# Nanobody mutations against a RelE/ParE family toxin

The target was a bacterial type II toxin-antitoxin system RelE/ParE family toxin, or possibly one domain of it.

Target sequence: MERLPKVVHNRISNRILSLENNPRPKGAKKLSARDEYRLRVGNYRILYTVSDSESAVTIIAVGHRREVYR

Starting nanobody, numbered sequentially along the chain: QVQLQESGGGLVQAGGSLRLSCAASEHTRIAGAMGWFRQAPGKEREFVAAITLNSRWRYYADSVKGRFTISRDNAKRTQYLQMSSLKPEDTAVYYCAAIRDTYTTDPDNVELYWGQGTQVTVSS

Folding the sequences together gives this model.
Amino acid sequence: MERLPKVVHNRISNRILSLENNPRPKGAKKLSARDEYRLRVGNYRILYTVSDSESAVTIIAVGHRREVYR
Amino acid sequence: QVQLQESGGGLVQAGGSLRLSCAASEHTRIAGAMGWFRQAPGKEREFVAAITLNSRWRYYADSVKGRFTISRDNAKRTQYLQMSSLKPEDTAVYYCAAIRDTYTTDPDNVELYWGQGTQVTVSS
Repeated sequence: MERLPKVVHNRISNRILSLENNPRPKGAKKLSARDEYRLRVGNYRILYTVSDSESAVTIIAVGHRREVYR
Repeated sequence: QVQLQESGGGLVQAGGSLRLSCAASEHTRIAGAMGWFRQAPGKEREFVAAITLNSRWRYYADSVKGRFTISRDNAKRTQYLQMSSLKPEDTAVYYCAAIRDTYTTDPDNVELYWGQGTQVTVSS
């Protein structure tokens, strides 16, 4: 995240923290048969996985849309 | 007026463990979740872990999953980060963070409380 302005850091942080009890919110896109998801925050993306058995989410990557999907 | 107070940092050898604590003052209004971010020298701040205020969901950066465990004691308004199997690359200042509870419902206008940071140094 060296290239992210502080405002973008805060929006991404807020989005992660606001998932609360719903790790699969309306705006999340399931990326594969695996339990991997993408959330959009403006031109940035958060990639994550969900484990229901552990009630845990793993944040895999955060970055600009051009950099995350290459 | 200290709103979030971190403690528990220090120097530890690789493979070791530390437990960080972050307490929110009684008058600090928090919403959603609390969490930890870290910043190593020359790098930007990165997400580490977070827990929802009802402790139902936990969030981890991939780099710490399986090694770090976050928990919360709601009665004490305190969250804990148990760090195990520490590596030199975990060396950083660790910051506690929380969403400031405001009366606004605008998600683009959300503010965070930040702690002052606690240093964690992992030597080889």

All structures were computed rather than measured, as was every verdict on whether a mutation helped, hurt or preserved binding.

## T52Y+N54V

The CDR2 pair T52Y+N54V was predicted to diminish binding severely. In the parent sequence, T52 rested against the target's E20 and N54 grazed its N21. The variant could not be placed reliably. Tyrosine may have been too bulky beside E20, but the two mutations could not be judged separately.

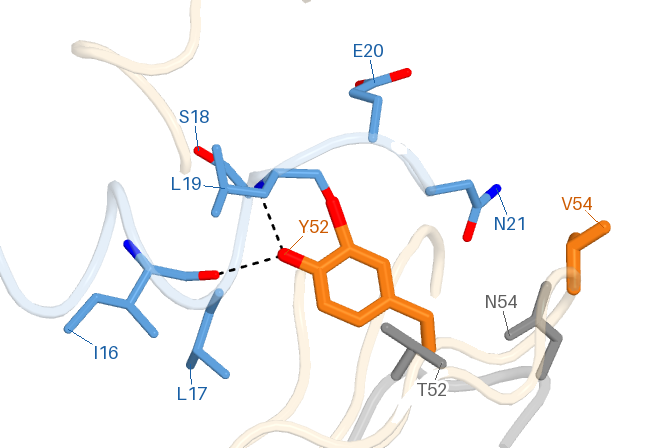
T52Y+N54V near target residues I16 to N21, with old side chains in gray, new ones in orange and the target's residues in blue. Dashes in these pictures mark polar contacts in a single prediction; a bond that most other predictions lack is treated as absent in the text.

## R56S

With R56S in CDR2, the modelled interaction got weaker. Arginine had brushed the target's N21 and S55, and serine kept only the touch on S55. Such faint contacts explained little, although a long, positive side chain may have suited the nearby acidic residues of the target.

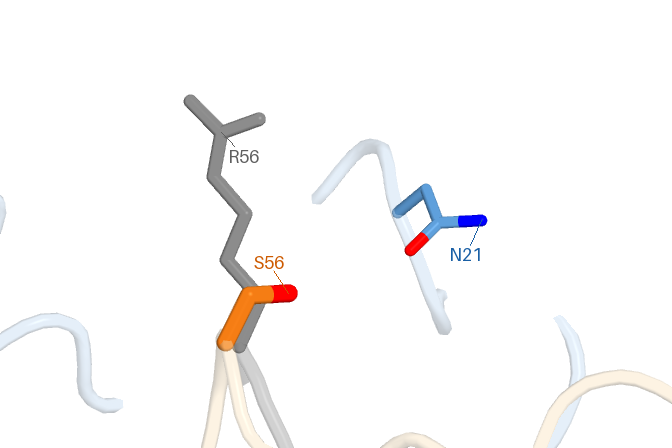
R56S beside the target's N21.

## V110L

V110L in CDR3 left predicted binding about the same. Both residues lay against the target's N14 and hydrogen-bonded to it through their backbone, so the extra carbon brought nothing new.

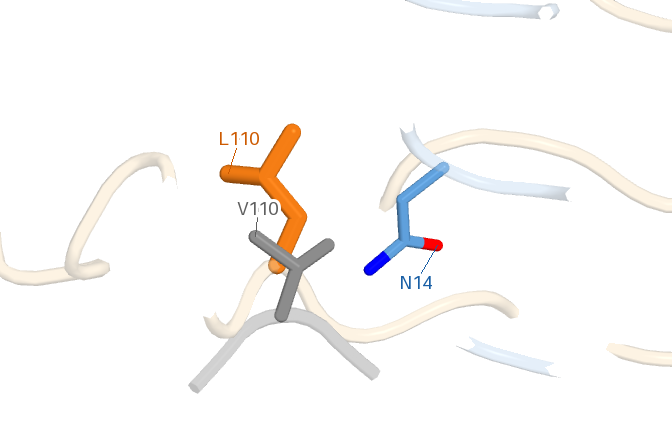
V110L beside the target's N14.

## G32S

The calculation was indifferent to G32S in CDR1. Glycine had scarcely reached the target's E20, whereas serine leaned on it and made a hydrogen bond. An added bond need not pay, since polar groups give up water to form it.

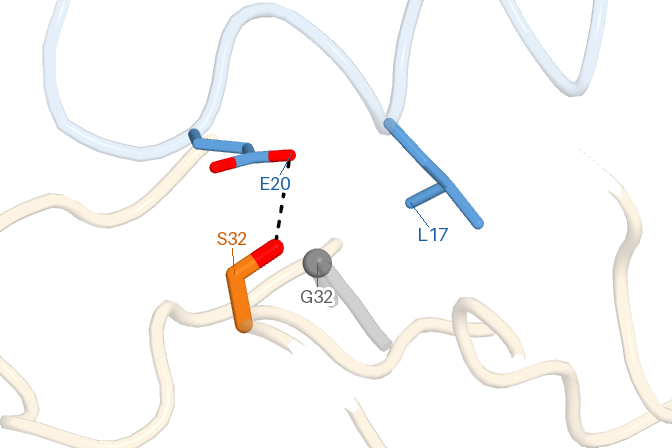
G32S with the target's L17 and E20.

## A50V

A50V in CDR2 was strongly disfavored by the calculation. Alanine had only just touched the target's L17, and valine yielded no trustworthy complex. A light contact evidently did not guarantee spare room, and the branched side chain may have crowded the target's helix or the nanobody itself.

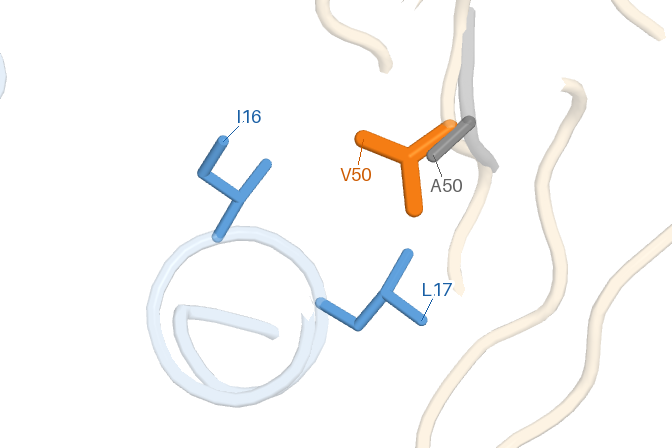
A50V, laid onto the earlier design's pose, with the target's I16 and L17.

## Y59E

The predicted effect of Y59E in CDR2 was sharply negative. Tyrosine had covered the target's L19 and V57 and hydrogen-bonded to the backbone of its E20. With glutamate, the binding mode became uncertain. A negative charge was probably a poor match for a hydrophobic patch next to an acidic residue.

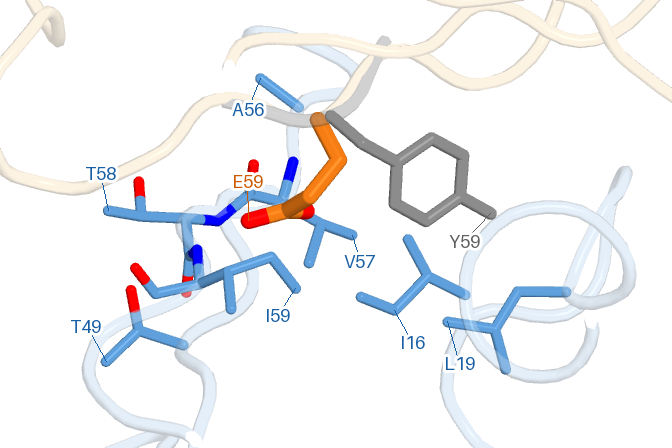
Y59E, laid onto the earlier design's pose, among target residues including I16, L19 and V57.

## R58G

R58G in CDR2 was predicted to diminish binding. Arginine had formed backbone-to-backbone hydrogen bonds with the target's S55 and V57, as paired β-strands do. Glycine has the same backbone groups, yet gave no dependable pose, perhaps because its flexibility loosened the strand.

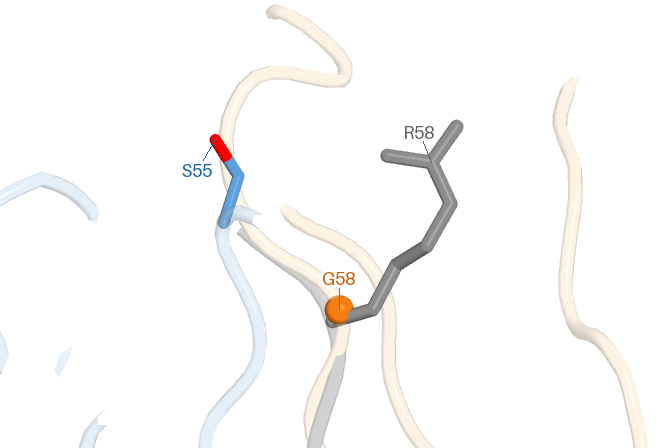
R58G beside the target's S55.

## N54L

The modelled interface deteriorated with N54L alone. Asparagine had made only glancing contact with the target's N21, and the leucine variant could not be docked with confidence. That contact hardly explained the loss, so asparagine may instead have supported the CDR2 turn.

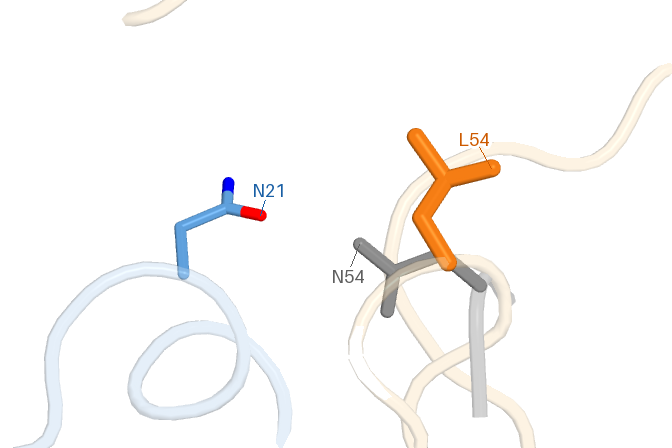
N54L beside the target's N21.

## Y59L+I99R

Y59L+I99R was predicted to boost binding and became the parent sequence. In CDR2, leucine gave up tyrosine's hydrogen bond and its contact with the target's L19, but kept V57 and settled against I16 and E20. In CDR3, arginine retained isoleucine's contact with the target's L17, reached S18 and hydrogen-bonded to N14. Elsewhere, the binder's A33 met the target's E20, while the binder's K65 lost a salt bridge to the target's E54.

Leucine plausibly suited the hydrophobic patch, and arginine offered both a nonpolar stem and a polar tip to the helix. Neither was tested alone, so the credit belonged to the pair.

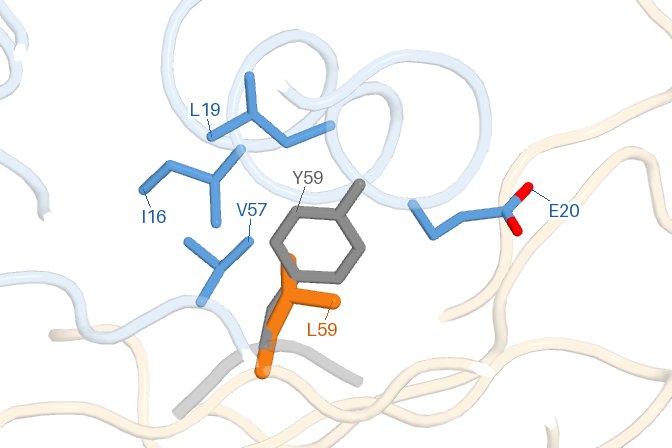
Y59L with the target's I16, L19, E20 and V57.

## V110L on the new parent sequence

In this background, V110L made no appreciable difference to the prediction. Valine had sat against the target's N14, while leucine merely skimmed N10 and N14, suggesting that little depended on this side chain.

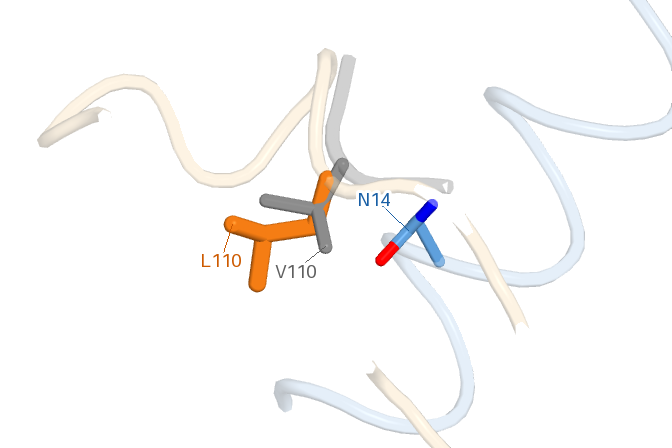
V110L next to the target's N14.

## W57H+L112M

W57H+L112M made the modelled interaction weaker. In CDR2, tryptophan had spanned the target's P23, V50, S55, A56 and V57, of which histidine kept only S55. In CDR3, methionine preserved leucine's contacts with the target's S13 and N14 and added N10.

The binder also gained salt bridges from R45 and K65 to the target's E2 and E54, respectively, and its W114 met the target's H9, but these did not compensate. Losing the broad indole surface was the likelier cause, although it was not isolated.

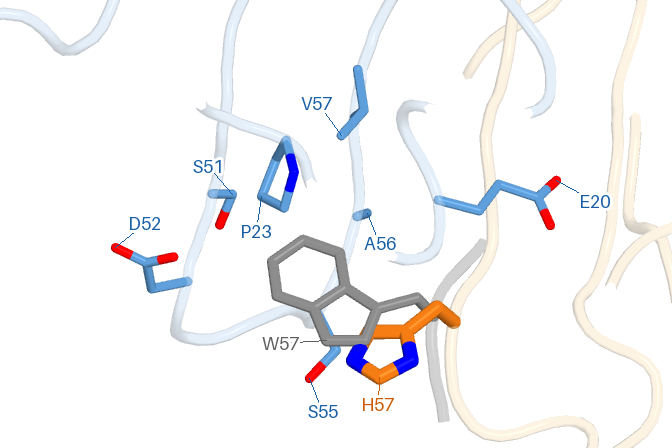
W57H among target residues including P23, S55, A56 and V57.

## R56K

Predicted binding held steady with R56K. Lysine, like arginine, only brushed the target's S55. Set beside the loss with serine, this suggested that length or positive charge mattered here.

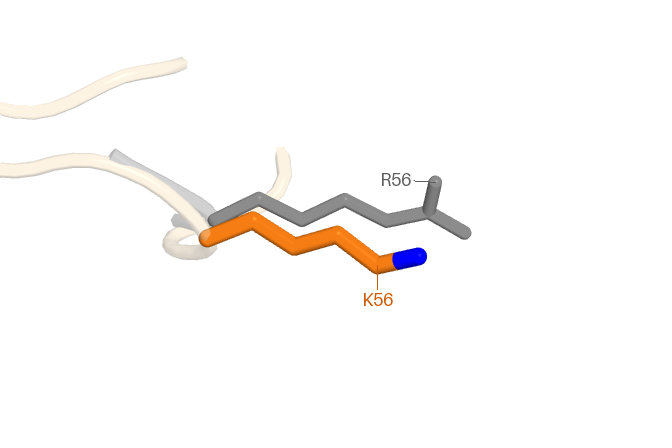
R56K, with no target residue close enough to be drawn.

## A33G

The modelled interface improved with A33G in CDR1, and the mutation was carried forward. Alanine had pressed against the target's E20, whereas glycine hydrogen-bonded to it through the backbone. The binder's L59 also picked up the target's L19. Removing the methyl group probably let the carboxylate approach the main chain.

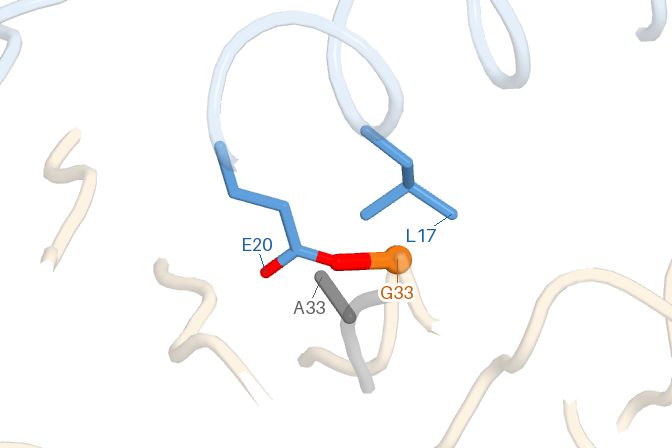
A33G with the target's L17 and E20.

## V110Y

V110Y was neutral in the calculation. Valine's contact with the target's N14 gave way to faint touches on N10 and N14. Even an aromatic ring found little to engage, as might be expected at the rim of an interface.

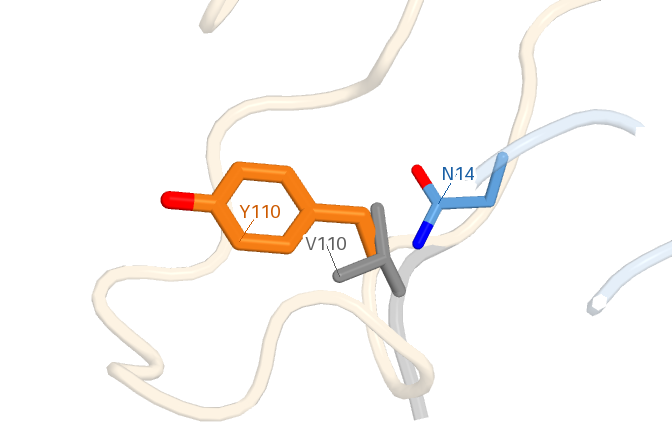
V110Y beside the target's N14.

## T52S

The predicted effect of T52S was positive, and this variant became the parent sequence. Serine lay against the target's E20 as threonine had, and the differences appeared elsewhere. The binder's W57, D108 and W114 gained contacts with the target's E20, R15 and S13, respectively. The binder's E44 lost a hydrogen bond to the backbone of the target's L4, and V110 came away from the target's N14.

Trimming a methyl may have let the surfaces settle together, a reading consistent with the earlier loss when tyrosine occupied this position.

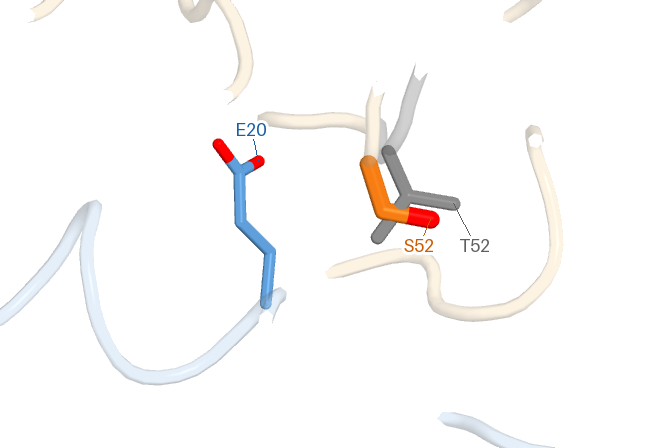
T52S beside the target's E20.

## R29D+R58T

R29D+R58T left the modelled interaction essentially unchanged. Position 29 in CDR1 had no lasting target contact with either residue, and the binder's T58 kept the backbone bonds to the target's S55 and V57. The binder's E44 and R45 gained hydrogen bonds to the target's L4 and H9, respectively, while its D108 left the target's R15. Threonine favors β-strands, which could explain why it was tolerated where glycine was not.

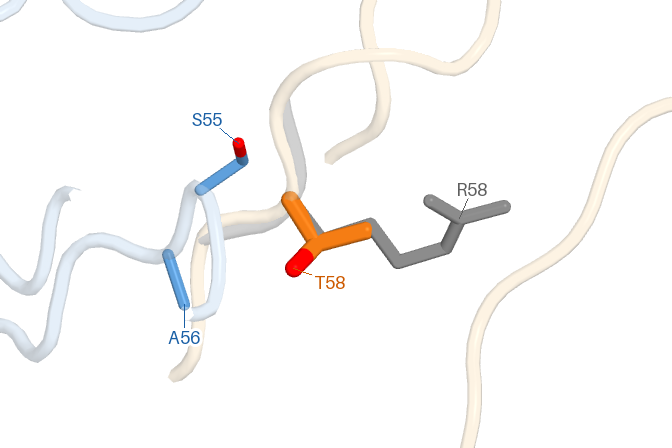
R58T with the target's S55 and A56.

## G33M

G33M was predicted to diminish binding greatly. Methionine contacted the target's L17 and E20, but glycine's backbone hydrogen bond to E20 disappeared. The binder's L112 gained the target's L17, while L59 and W114 lost the target's E20 and S13, respectively. The long side chain probably wedged the surfaces out of position, in keeping with glycine's advantage over alanine.

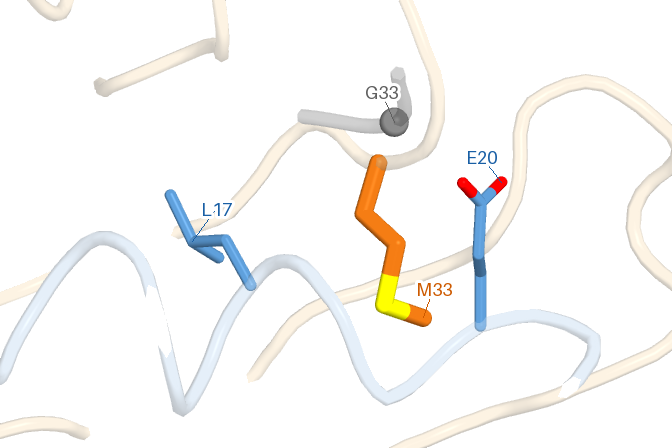
G33M with the target's L17 and E20.

## The final design

The best design carried A33G+T52S+Y59L+I99R. It was far more favored by the calculation than the starting nanobody, and its interface was predicted with confidence.

Final sequence: QVQLQESGGGLVQAGGSLRLSCAASEHTRIAGGMGWFRQAPGKEREFVAAISLNSRWRLYADSVKGRFTISRDNAKRTQYLQMSSLKPEDTAVYYCAARRDTYTTDPDNVELYWGQGTQVTVSS

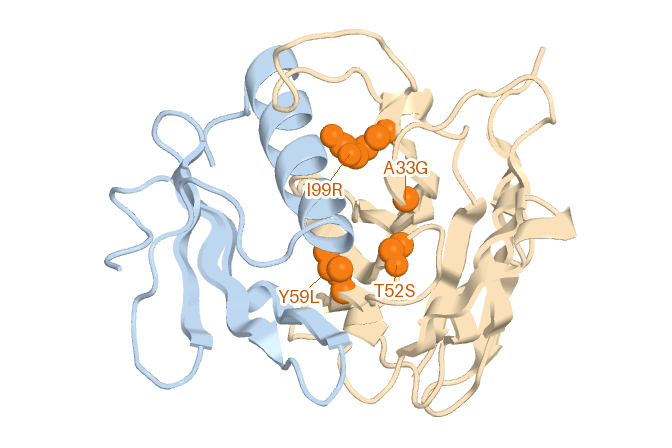
The whole final complex, with the target in pale blue, the binder in pale orange and the side chains that differ from the start as orange spheres.

## What the predictions favored for this target

The predictions favored a binder that paired with the target's S55 to I59 strand through the backbone of R58, Y60 and D62, with a strand-compatible residue at 58. Beside this pairing, they favored nonpolar cover: the binder's W57 over the target's P23, V50 and V57, L59 against I16, L19 and V57, and framework F47 against I16 and I59.

Along the target's helix, the best model placed the binder's R99 across N14, L17 and S18, its D108 in a salt bridge with R15, and its F37, L112 and W114 around S13. Of these, only R99 arose by mutation, together with L59. Near the target's E20, small binder residues were preferred, namely glycine at 33 and serine at 52.

The calculations argued against bulk at binder positions 33 and 50, and probably 52, as well as leucine at 54, serine at 56, glycine at 58 and glutamate at 59. Shrinking W57 also looked unwise. The substitutions tried at 32 and 110 brought no predicted gain, and close fit around the target's E20 appeared to matter more than simply adding contacts.